Designing a minibinder against a Polyangiaceae TPP-binding domain protein

The target was a thiamine pyrophosphate enzyme TPP-binding domain-containing protein from Polyangiaceae.

Target sequence, possibly a single domain: MNKLDALKVFTAAVGKSDLVVCCNGVIGRELYTTQDRPSNFYMIGSMGLGLSIGLGVALAQPRKRVFVLDGDGNVLVGMNALASVGSERPVNLVHVVLDDRSHASTGGQRTISGDVKLESVASAVGYRATHRADAVDAFDASLRAALVQPGPVMVLALVDGGAVKGVGRVAETPPELAARFAAEARR

Starting minibinder sequence: MKELKKKVKKLIKKLEKNKKFSKSLVSILVNYAINVIKSDKEGGKDALEEVVAALELILDVADS

Folding the sequences together gives this model.
């Protein structure tokens, strides 16, 4: 599916009071351009750390729904965090993976996610449910299913390679992003 | 740089004492922070600043 269409489906599923922790790189800049909110925390350069931060937020704020928006490269770098999510089983965590089977930030190099089904790994480590979608309708249905059951749930979307056009940079600094996010998390 | 490294180490100690977080999550965060401290790259100040912000965020949202 087209990455912009996948991002539109994702943003439509995110409620006003929901929190989003987003991976670094192109995906983070694409989300920022598409629909920035105070409740979005973007990793700027820390590849693979986003899920660990999202788990921490989910454990700290158990009444808030926490989305983690990841790329396949970020999941692969942060694979140990999947085991922690599967073990802790935060009921409020929805882990969304945009899998283009490449490292877009490194010029489109093929990742091993072409050979490894990341949703199967999540299931093996203890995620309550996993979904793999290759089309917008399936992705939308999978997100809707994830929103009405206890987490952790992984929803993996197979997206076409390449970037959303017209993306800028995240303007806020890490301390500014953290301050605005923490304020929303405590509401 | 020395100031940021000290701040990261202080935040790690706070994370280790917090009962809301599992030892496995704290271990992941500690190991990441140590690797950033050891990398000693020219961009290392920006990386440390981000780690500080992220760790402070987790501690802040846990302190309610």
């Amino acid at each position: 599916m087209n990455k912009l269409d996948a991002l539109k489906v994702f943003t439509a599923a995110v409620g006003k009071s929901d929190l989003v922790v987003c991976c670094n790189g192109v995906i983070g800049r694409e989300l920022y351009t598409t629909q920035d909110r105070p409740s979005n925390f973007y990793m700027i350069g820390s590849m693979g750390l986003g899920l660990s931060i999202g788990l921490g937020v989910a454990l700290a704020q158990p009444r808030k729904r926490v989305f983690v928006l990841d790329g396949d490269g970020n999941v692969l770098v942060g694979m140990n965090a999947l085991a922690s999510v599967g073990s802790e089983r935060p009921v409020n965590l929805v882990h969304v993976v945009l899998d283009d089977r490449s490292h877009a930030s490194t010029g489109g190099q093929r990742t091993i996610s072409g050979d490894v089904k990341l949703e199967s790994v999540a299931s093996a480590v203890g995620y309550r449910a996993t979904h793999r979608a290759d089309a917008v309708d399936a992705f939308d249905a999978s997100l809707r299913a994830a929103l009405v059951q206890p987490g952790p749930v992984m929803v993996l979307a197979l997206v076409d390679g390449g970037a959303v056009k017209g993306v800028g940079r995240v303007a806020e600094t890490p301390p500014e992003l953290a301050a605005r996010f923490a304020a929303e998390a405590r509401r | 740089m020395k100031e940021l490294k000290k701040k990261v180490k202080k935040l790690i100690k706070k994370l280790e004492k917090n009962k809301k977080f599992s030892k496995s999550l704290v271990s992941i965060l500690v190991n990441y922070a140590i690797n950033v401290i050891k990398s000693d790259k020219e961009g290392g100040k920006d990386a440390l600043e981000e780690v500080v912000a992220a760790l402070e965020l987790i501690l802040d949202v846990a302190d309610s």

All structures and binding outcomes here were predicted from models of the target-binder complex, and none was measured.

1. The first variant applied Phe21Asp+Leu25Glu+Leu29Phe to the starting design. Binder Phe21, in a loop, rested on target Gly56 and Ala60. In helix 2, Leu25 lay against target Ser52 and Leu55, while Leu29 only grazed target Leu49, Ser52 and Ile53. The predicted effect was strongly negative, so the starting design remained the current lead. The variant could not be placed on the target with confidence, leaving no new contacts to interpret. Burying carboxylates against a largely nonpolar helix was probably costly, although the bulkier Phe29 may also have contributed.

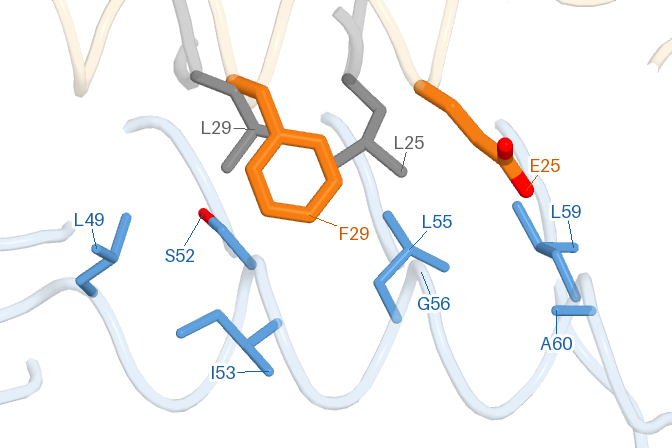
Binder mutations Leu25Glu and Leu29Phe near target Leu49, Ser52, Ile53 and Leu55, with old side chains in gray, new ones in orange and target residues in blue. These views use one predicted model apiece and draw its polar contacts as dashes; the text goes by what most predictions agree on, which may be fewer bonds.

2. Val61Met changed a residue near the end of binder helix 3, where valine touched target Val57, Ala182 and Ala185 and hydrogen-bonded through its backbone to target Gln61. The mutation was computed to be favorable, and this variant became the current lead. Methionine packed against target Val57, Gln61 and Phe181, giving up the alanine contacts and the backbone bond. Its longer, flexible side chain presumably reached surface that valine could not. Elsewhere, binder Phe21 met target Leu59, binder Glu49 met target Pro175, and binder Tyr32 gained a hydrogen bond to target Ser46.

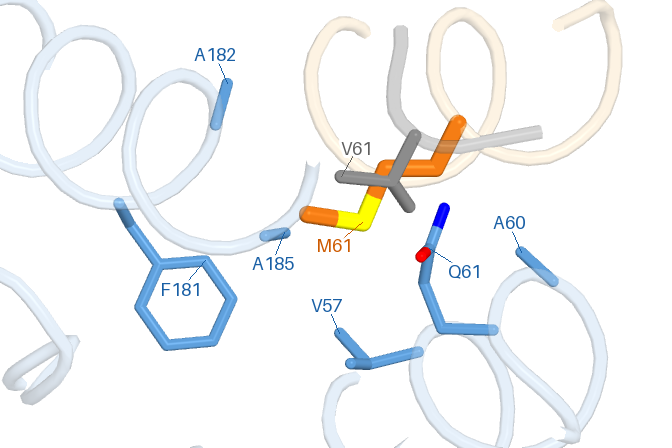
Binder mutation Val61Met among target Val57, Gln61, Phe181, Ala182 and Ala185.

3. Next came Ser22His+Leu25His+Glu50Gln. The binder's loop residue Ser22 hydrogen-bonded to target Glu88, and its Leu25 covered target Ser52 and Leu55. Glu50, in binder helix 3, touched target Met43, Ile44 and Pro174, and hydrogen-bonded to the backbone of the target's Ile44-Gly45-Ser46 loop and to the Ser46 side chain. The set was predicted to be very harmful and was discarded. Both histidines kept their predecessors' packing partners, and His25 bonded to the backbone of target Ser52, but the binder lost its hydrogen bonds to target Glu88 and Ser84. Of the bonds to the target loop, Gln50 retained only that to Ile44. An amide probably suited this loop less well than a carboxylate, though the histidines may have shared the blame.

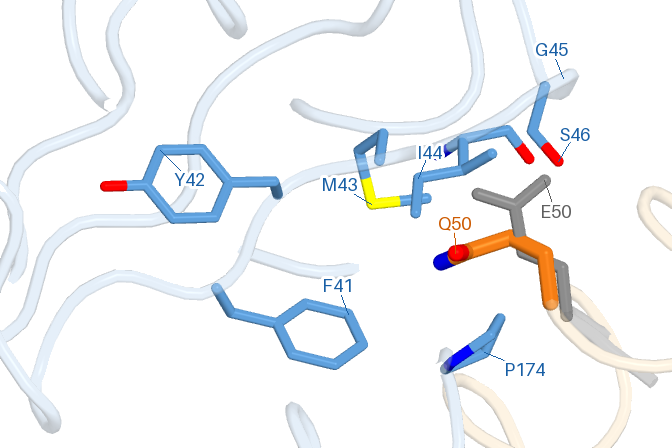
Binder mutation Glu50Gln beside target Met43, Ile44, Gly45, Ser46 and Pro174.

4. Phe21Asp+Leu25Lys+Tyr32Phe altered binder helix 2 and the loop before it. In the current lead, Phe21 sat on target Gly56 and Leu59, and Leu25 on target Ser52 and Leu55. Binder Tyr32 leaned on target Ser46 and Leu49 and hydrogen-bonded to that serine. This variant was computed to be highly unfavorable, and the current lead stood. Asp21 made no lasting contact, Lys25 shifted to target Leu59, and Phe32 moved to target Ser52. Binder Ser22 and Ser24 also lost their bonds to target Glu88 and Ser84. The pattern suggested that charges in place of nonpolar anchors had displaced helix 2, but their effect could not be separated from the loss of the tyrosine hydroxyl.

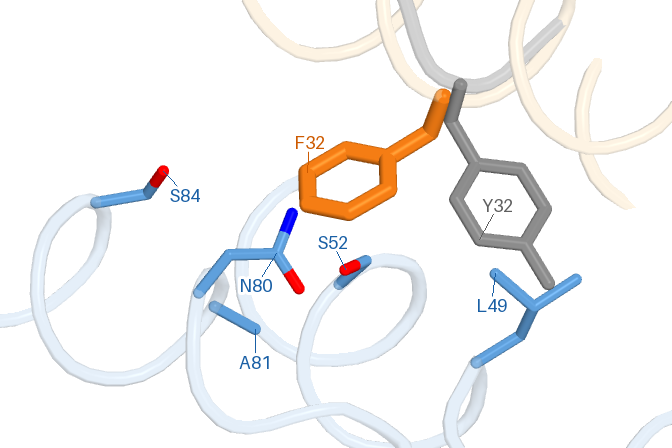
Binder mutation Tyr32Phe, with the old binder overlaid on the new pose, near target Leu49, Ser52, Asn80, Ala81 and Ser84.

5. Glu49Ile+Ala54Gln+Ile58Leu fell entirely within binder helix 3. Glu49 had contacted target Pro175, Ala54 had faced target Phe41 and Ile53, and Ile58 had rested on target Ile53 and Gly56. The predicted effect was positive, and all three mutations joined Val61Met in the current lead. Ile49 stayed on the proline, plausibly a better match for its nonpolar ring. Gln54 kept the alanine's partners and added a hydrogen bond to target Ser46, while Leu58 settled on target Gly56 and Val57. Binder Leu29 also gained contact with target Leu49, although binder Glu50 lost target Met43 and its bond to the Ser46 backbone. Better packing and the new polar contact may both have helped, but no mutation was tested alone.

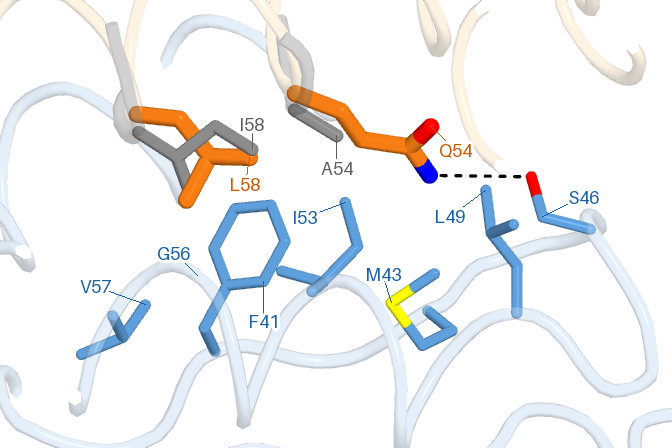
Binder mutations Ala54Gln and Ile58Leu with target Phe41, Ser46, Ile53, Gly56 and Val57.

6. Lys10Glu reversed a charge in binder helix 1, where the lysine had no stable contact with the target. It was predicted to be harmless but brought no clear gain, so it was not kept. Glutamate stayed clear of the target too, which probably explained why the charge mattered so little.

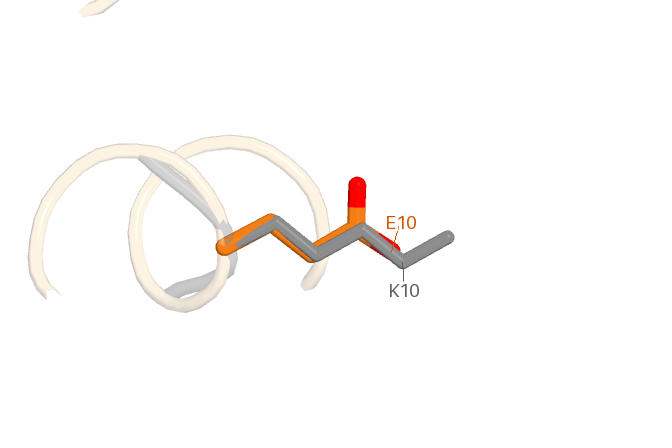
Binder mutation Lys10Glu, with no target residue close enough to show.

7. Ile34Ala trimmed a side chain in binder helix 2 that did not engage the target. The computed effect was about neutral, and the current lead kept isoleucine. Alanine likewise found no partner. Binder Ser64 picked up a contact with target Arg186, apparently too minor to matter.

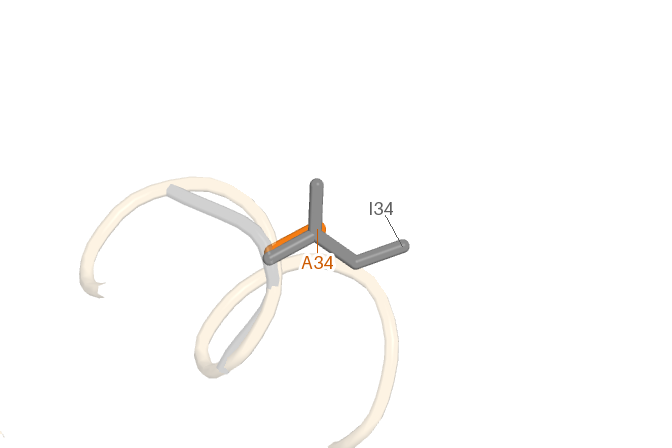
Binder mutation Ile34Ala, with no target residue in drawing range.

8. In Phe21Leu+Leu25Tyr+Ala53Val, the outgoing Phe21 touched target Gly56 and Ala60, and Leu25 touched target Ser52 and Leu55. Ala53, in binder helix 3, sat against target Pro174 and Pro175. The combination was computed to be strongly unfavorable and was dropped. Val53 kept both prolines, and Tyr25 spread across target Ser52, Leu55, Gly56 and Leu59, hydrogen-bonding to that helix's backbone. However, Leu21 only skimmed the surface, binder Ser24 traded target Ser84 for Glu88, and binder Ile28 lost target Asn80. The large tyrosine may have made its contacts at its neighbors' expense, though losing the Phe21 ring or enlarging residue 53 could also have hurt.

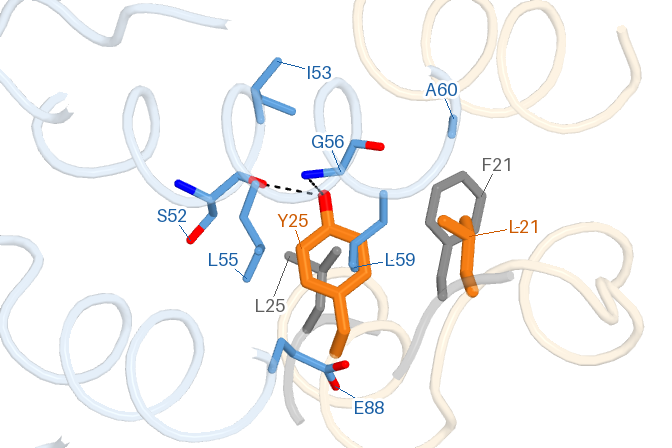
Binder mutations Leu25Tyr and Phe21Leu near target Ser52, Leu55, Gly56, Leu59 and Ala60.

9. Leu15Ile replaced a residue in binder helix 1 that had no persistent target contact. Predicted binding was essentially unchanged, and the mutation was left out. Isoleucine also stayed off the interface. Contacts of binder Phe21 with target Ala60 and binder Leu29 with target Leu49 disappeared, suggesting that neither was critical.

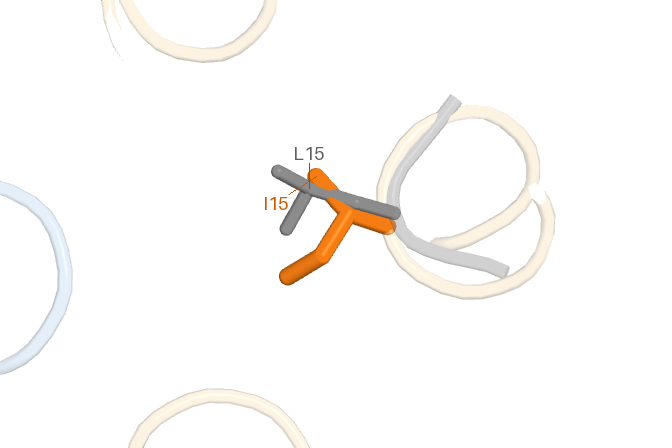
Binder mutation Leu15Ile, with no target residue near enough to appear.

10. Met61Leu replaced the binder methionine that packed against target Val57, Gln61 and Phe181 and, in the current lead, also bonded through its backbone to that glutamine. The swap was predicted to be harmless, without being helpful, so methionine stayed. Leucine preserved the interactions with target Val57 and Gln61 and touched Ala182 instead of Phe181. The site seemed to accept either of these longer nonpolar side chains, so reaching target Phe181 from here was probably not essential.

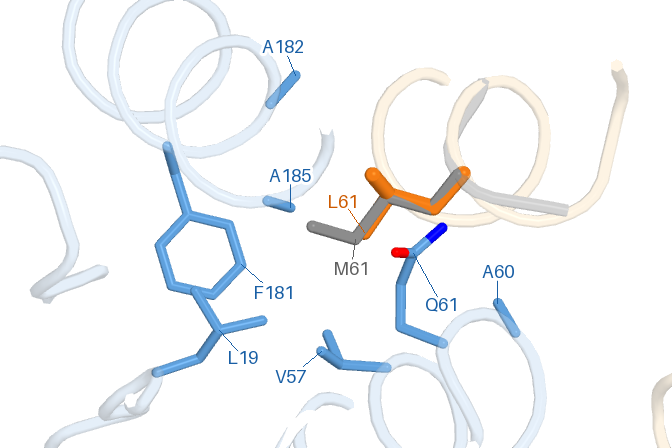
Binder mutation Met61Leu among target Val57, Gln61, Phe181 and Ala182.

11. Lys19Pro changed the loop between binder helices 1 and 2, at a lysine with no regular target partner. The predicted effect was negligible, and the current lead was retained. Proline formed no contact either, and the loop appeared to accommodate its restricted backbone.

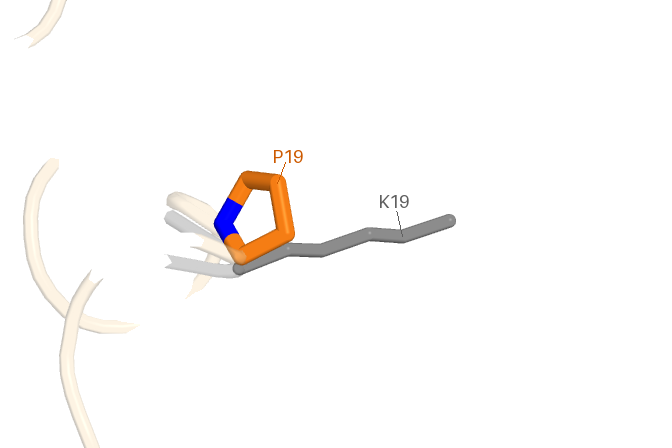
Binder mutation Lys19Pro, with no target residue close enough to draw.

12. Leu57Lys changed a leucine in binder helix 3 that nestled among target Phe41, Ala178, Phe181 and Ala182. This single mutation was predicted to be very harmful and was rejected. No reliable binding arrangement emerged for the variant. The likely cause was the cost of stripping water from a charged amine to place it in a hydrophobic pocket with no compensating partner.

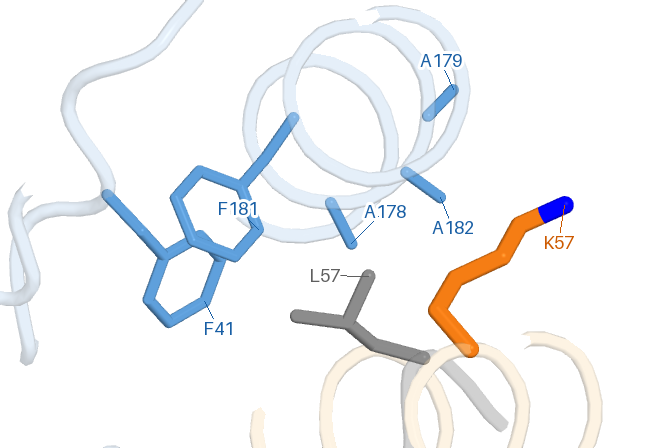
Binder mutation Leu57Lys with target Phe41, Ala178, Phe181 and Ala182.

13. Lys14Glu reversed another charge in binder helix 1, again at a residue off the interface. It was computed to be neither favorable nor unfavorable and was not carried forward. Glutamate did not engage the target, and a new contact between binder Met61 and target Ala185 made no evident difference.

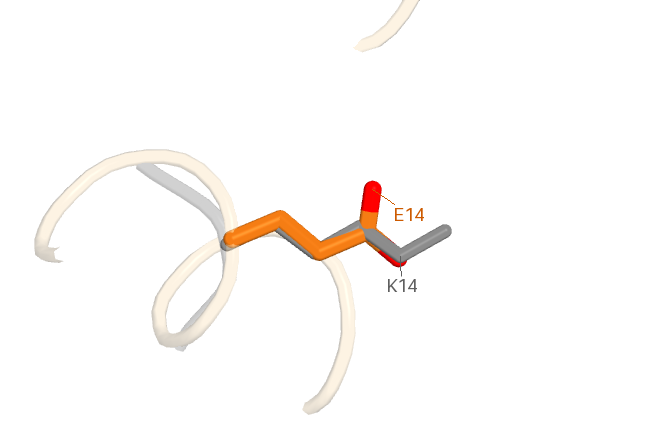
Binder mutation Lys14Glu, with no target residue within drawing distance.

14. Asn35Arg replaced an asparagine in binder helix 2 that lacked any consistent target contact. The prediction hardly moved, so the current lead stayed as it was. Despite its greater reach, arginine found no partner and presumably remained in solvent.

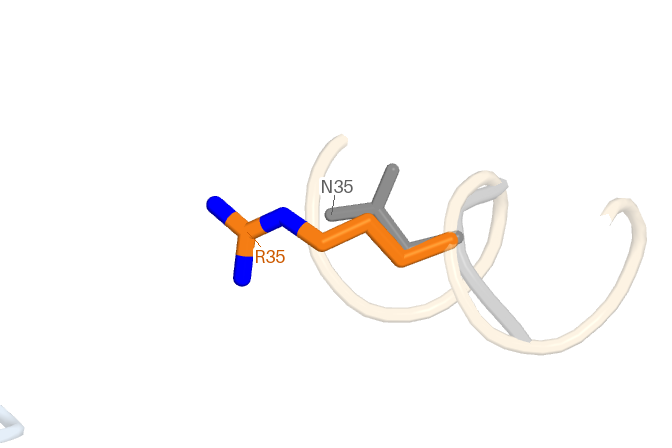
Binder mutation Asn35Arg, with no target residue near enough to include.

15. Ile28Glu+Tyr32Trp+Ala53Ile spanned binder helices 2 and 3. Ile28 had lain on target Asn80 and Ala81, Tyr32 on target Ser46 and Leu49 with a hydrogen bond to the serine, and Ala53 on target Pro174 and Pro175. The predicted effect was negative, and the variant was set aside. Glu28 hydrogen-bonded to target Ser52 and Asn80, Trp32 kept the bond to target Ser46, and binder Ile53 still met both prolines. Meanwhile, binder Ile49 lost target Pro175, binder Leu29 lost target Leu49, and binder Glu50 lost its bond to the backbone of target Ile44. The new hydrogen bonds perhaps failed to repay partial burial of a charge, or the bulkier residues may have crowded their neighbors.

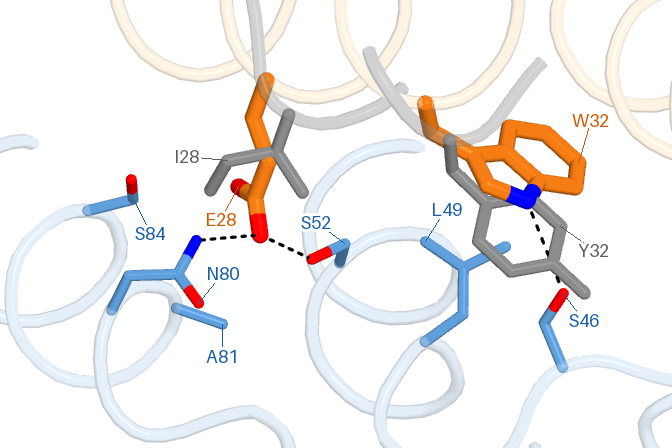
Binder mutations Ile28Glu and Tyr32Trp near target Ser46, Leu49, Ser52, Asn80 and Ala81.

16. Glu50Pro replaced the binder glutamate that hydrogen-bonded to target Ser46 and the backbone of Ile44 and Gly45, while packing against target Ile44, Gly45 and Pro174. The mutation was computed to be unfavorable and was not adopted. Proline still touched target Ile44 and Pro174 but made none of those hydrogen bonds, and binder Tyr32 also lost its bond to target Ser46. Losing this polar network probably explained the result, though proline may also have strained helix 3.

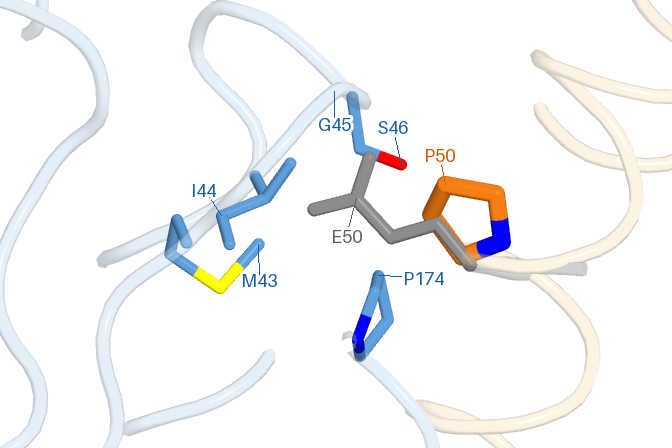
Binder mutation Glu50Pro beside target Ile44, Gly45, Ser46 and Pro174.

The best design overall was variant 5, carrying Glu49Ile+Ala54Gln+Ile58Leu+Val61Met. It was predicted to be far better than the starting design, and its interface was modeled with confidence.

Final sequence: MKELKKKVKKLIKKLEKNKKFSKSLVSILVNYAINVIKSDKEGGKDALIEVVAQLELLLDMADS

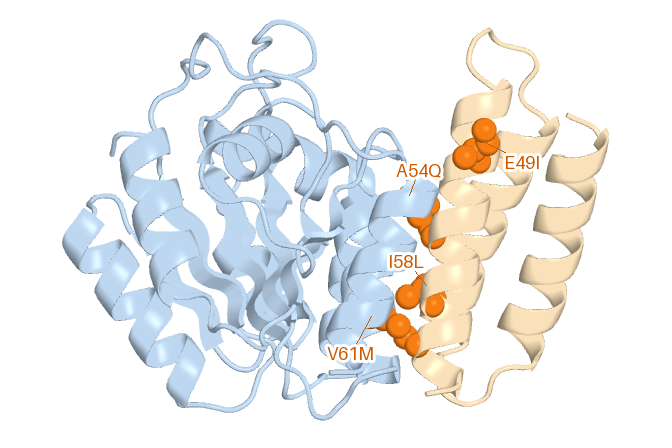
The whole final complex, with the target in pale blue, the binder in pale orange and side chains that differ from the start as orange spheres.

The predictions favored a binder presenting a mostly nonpolar face from helices 2 and 3. The clearest requirement was a hydrophobic residue at binder position 57, where leucine occupied the pocket lined by target Phe41 and Phe181. Methionine or leucine suited binder position 61. Binder Ile49, Gln54 and Leu58 were favored as a group, combining nonpolar packing with a hydrogen bond to target Ser46. The best design also kept Phe21, Leu25, Ile28, Tyr32 and a small Ala53, although these were only ever changed in combinations.

Among polar contacts, the predictions favored glutamate at binder position 50, facing the target's Ile44-Gly45-Ser46 loop. The final model also paired binder Ser22, Ser24 and Asp60 with target Glu88, Ser84 and Arg186, respectively, but their individual value was untested. Mutations at binder positions 10, 14, 15, 19, 34 and 35 made little predicted difference. The predictions argued against lysine at binder position 57, proline at 50, and combinations that put charge at 21, 25 or 28 or extra bulk at 25 or 53, even when these added hydrogen bonds.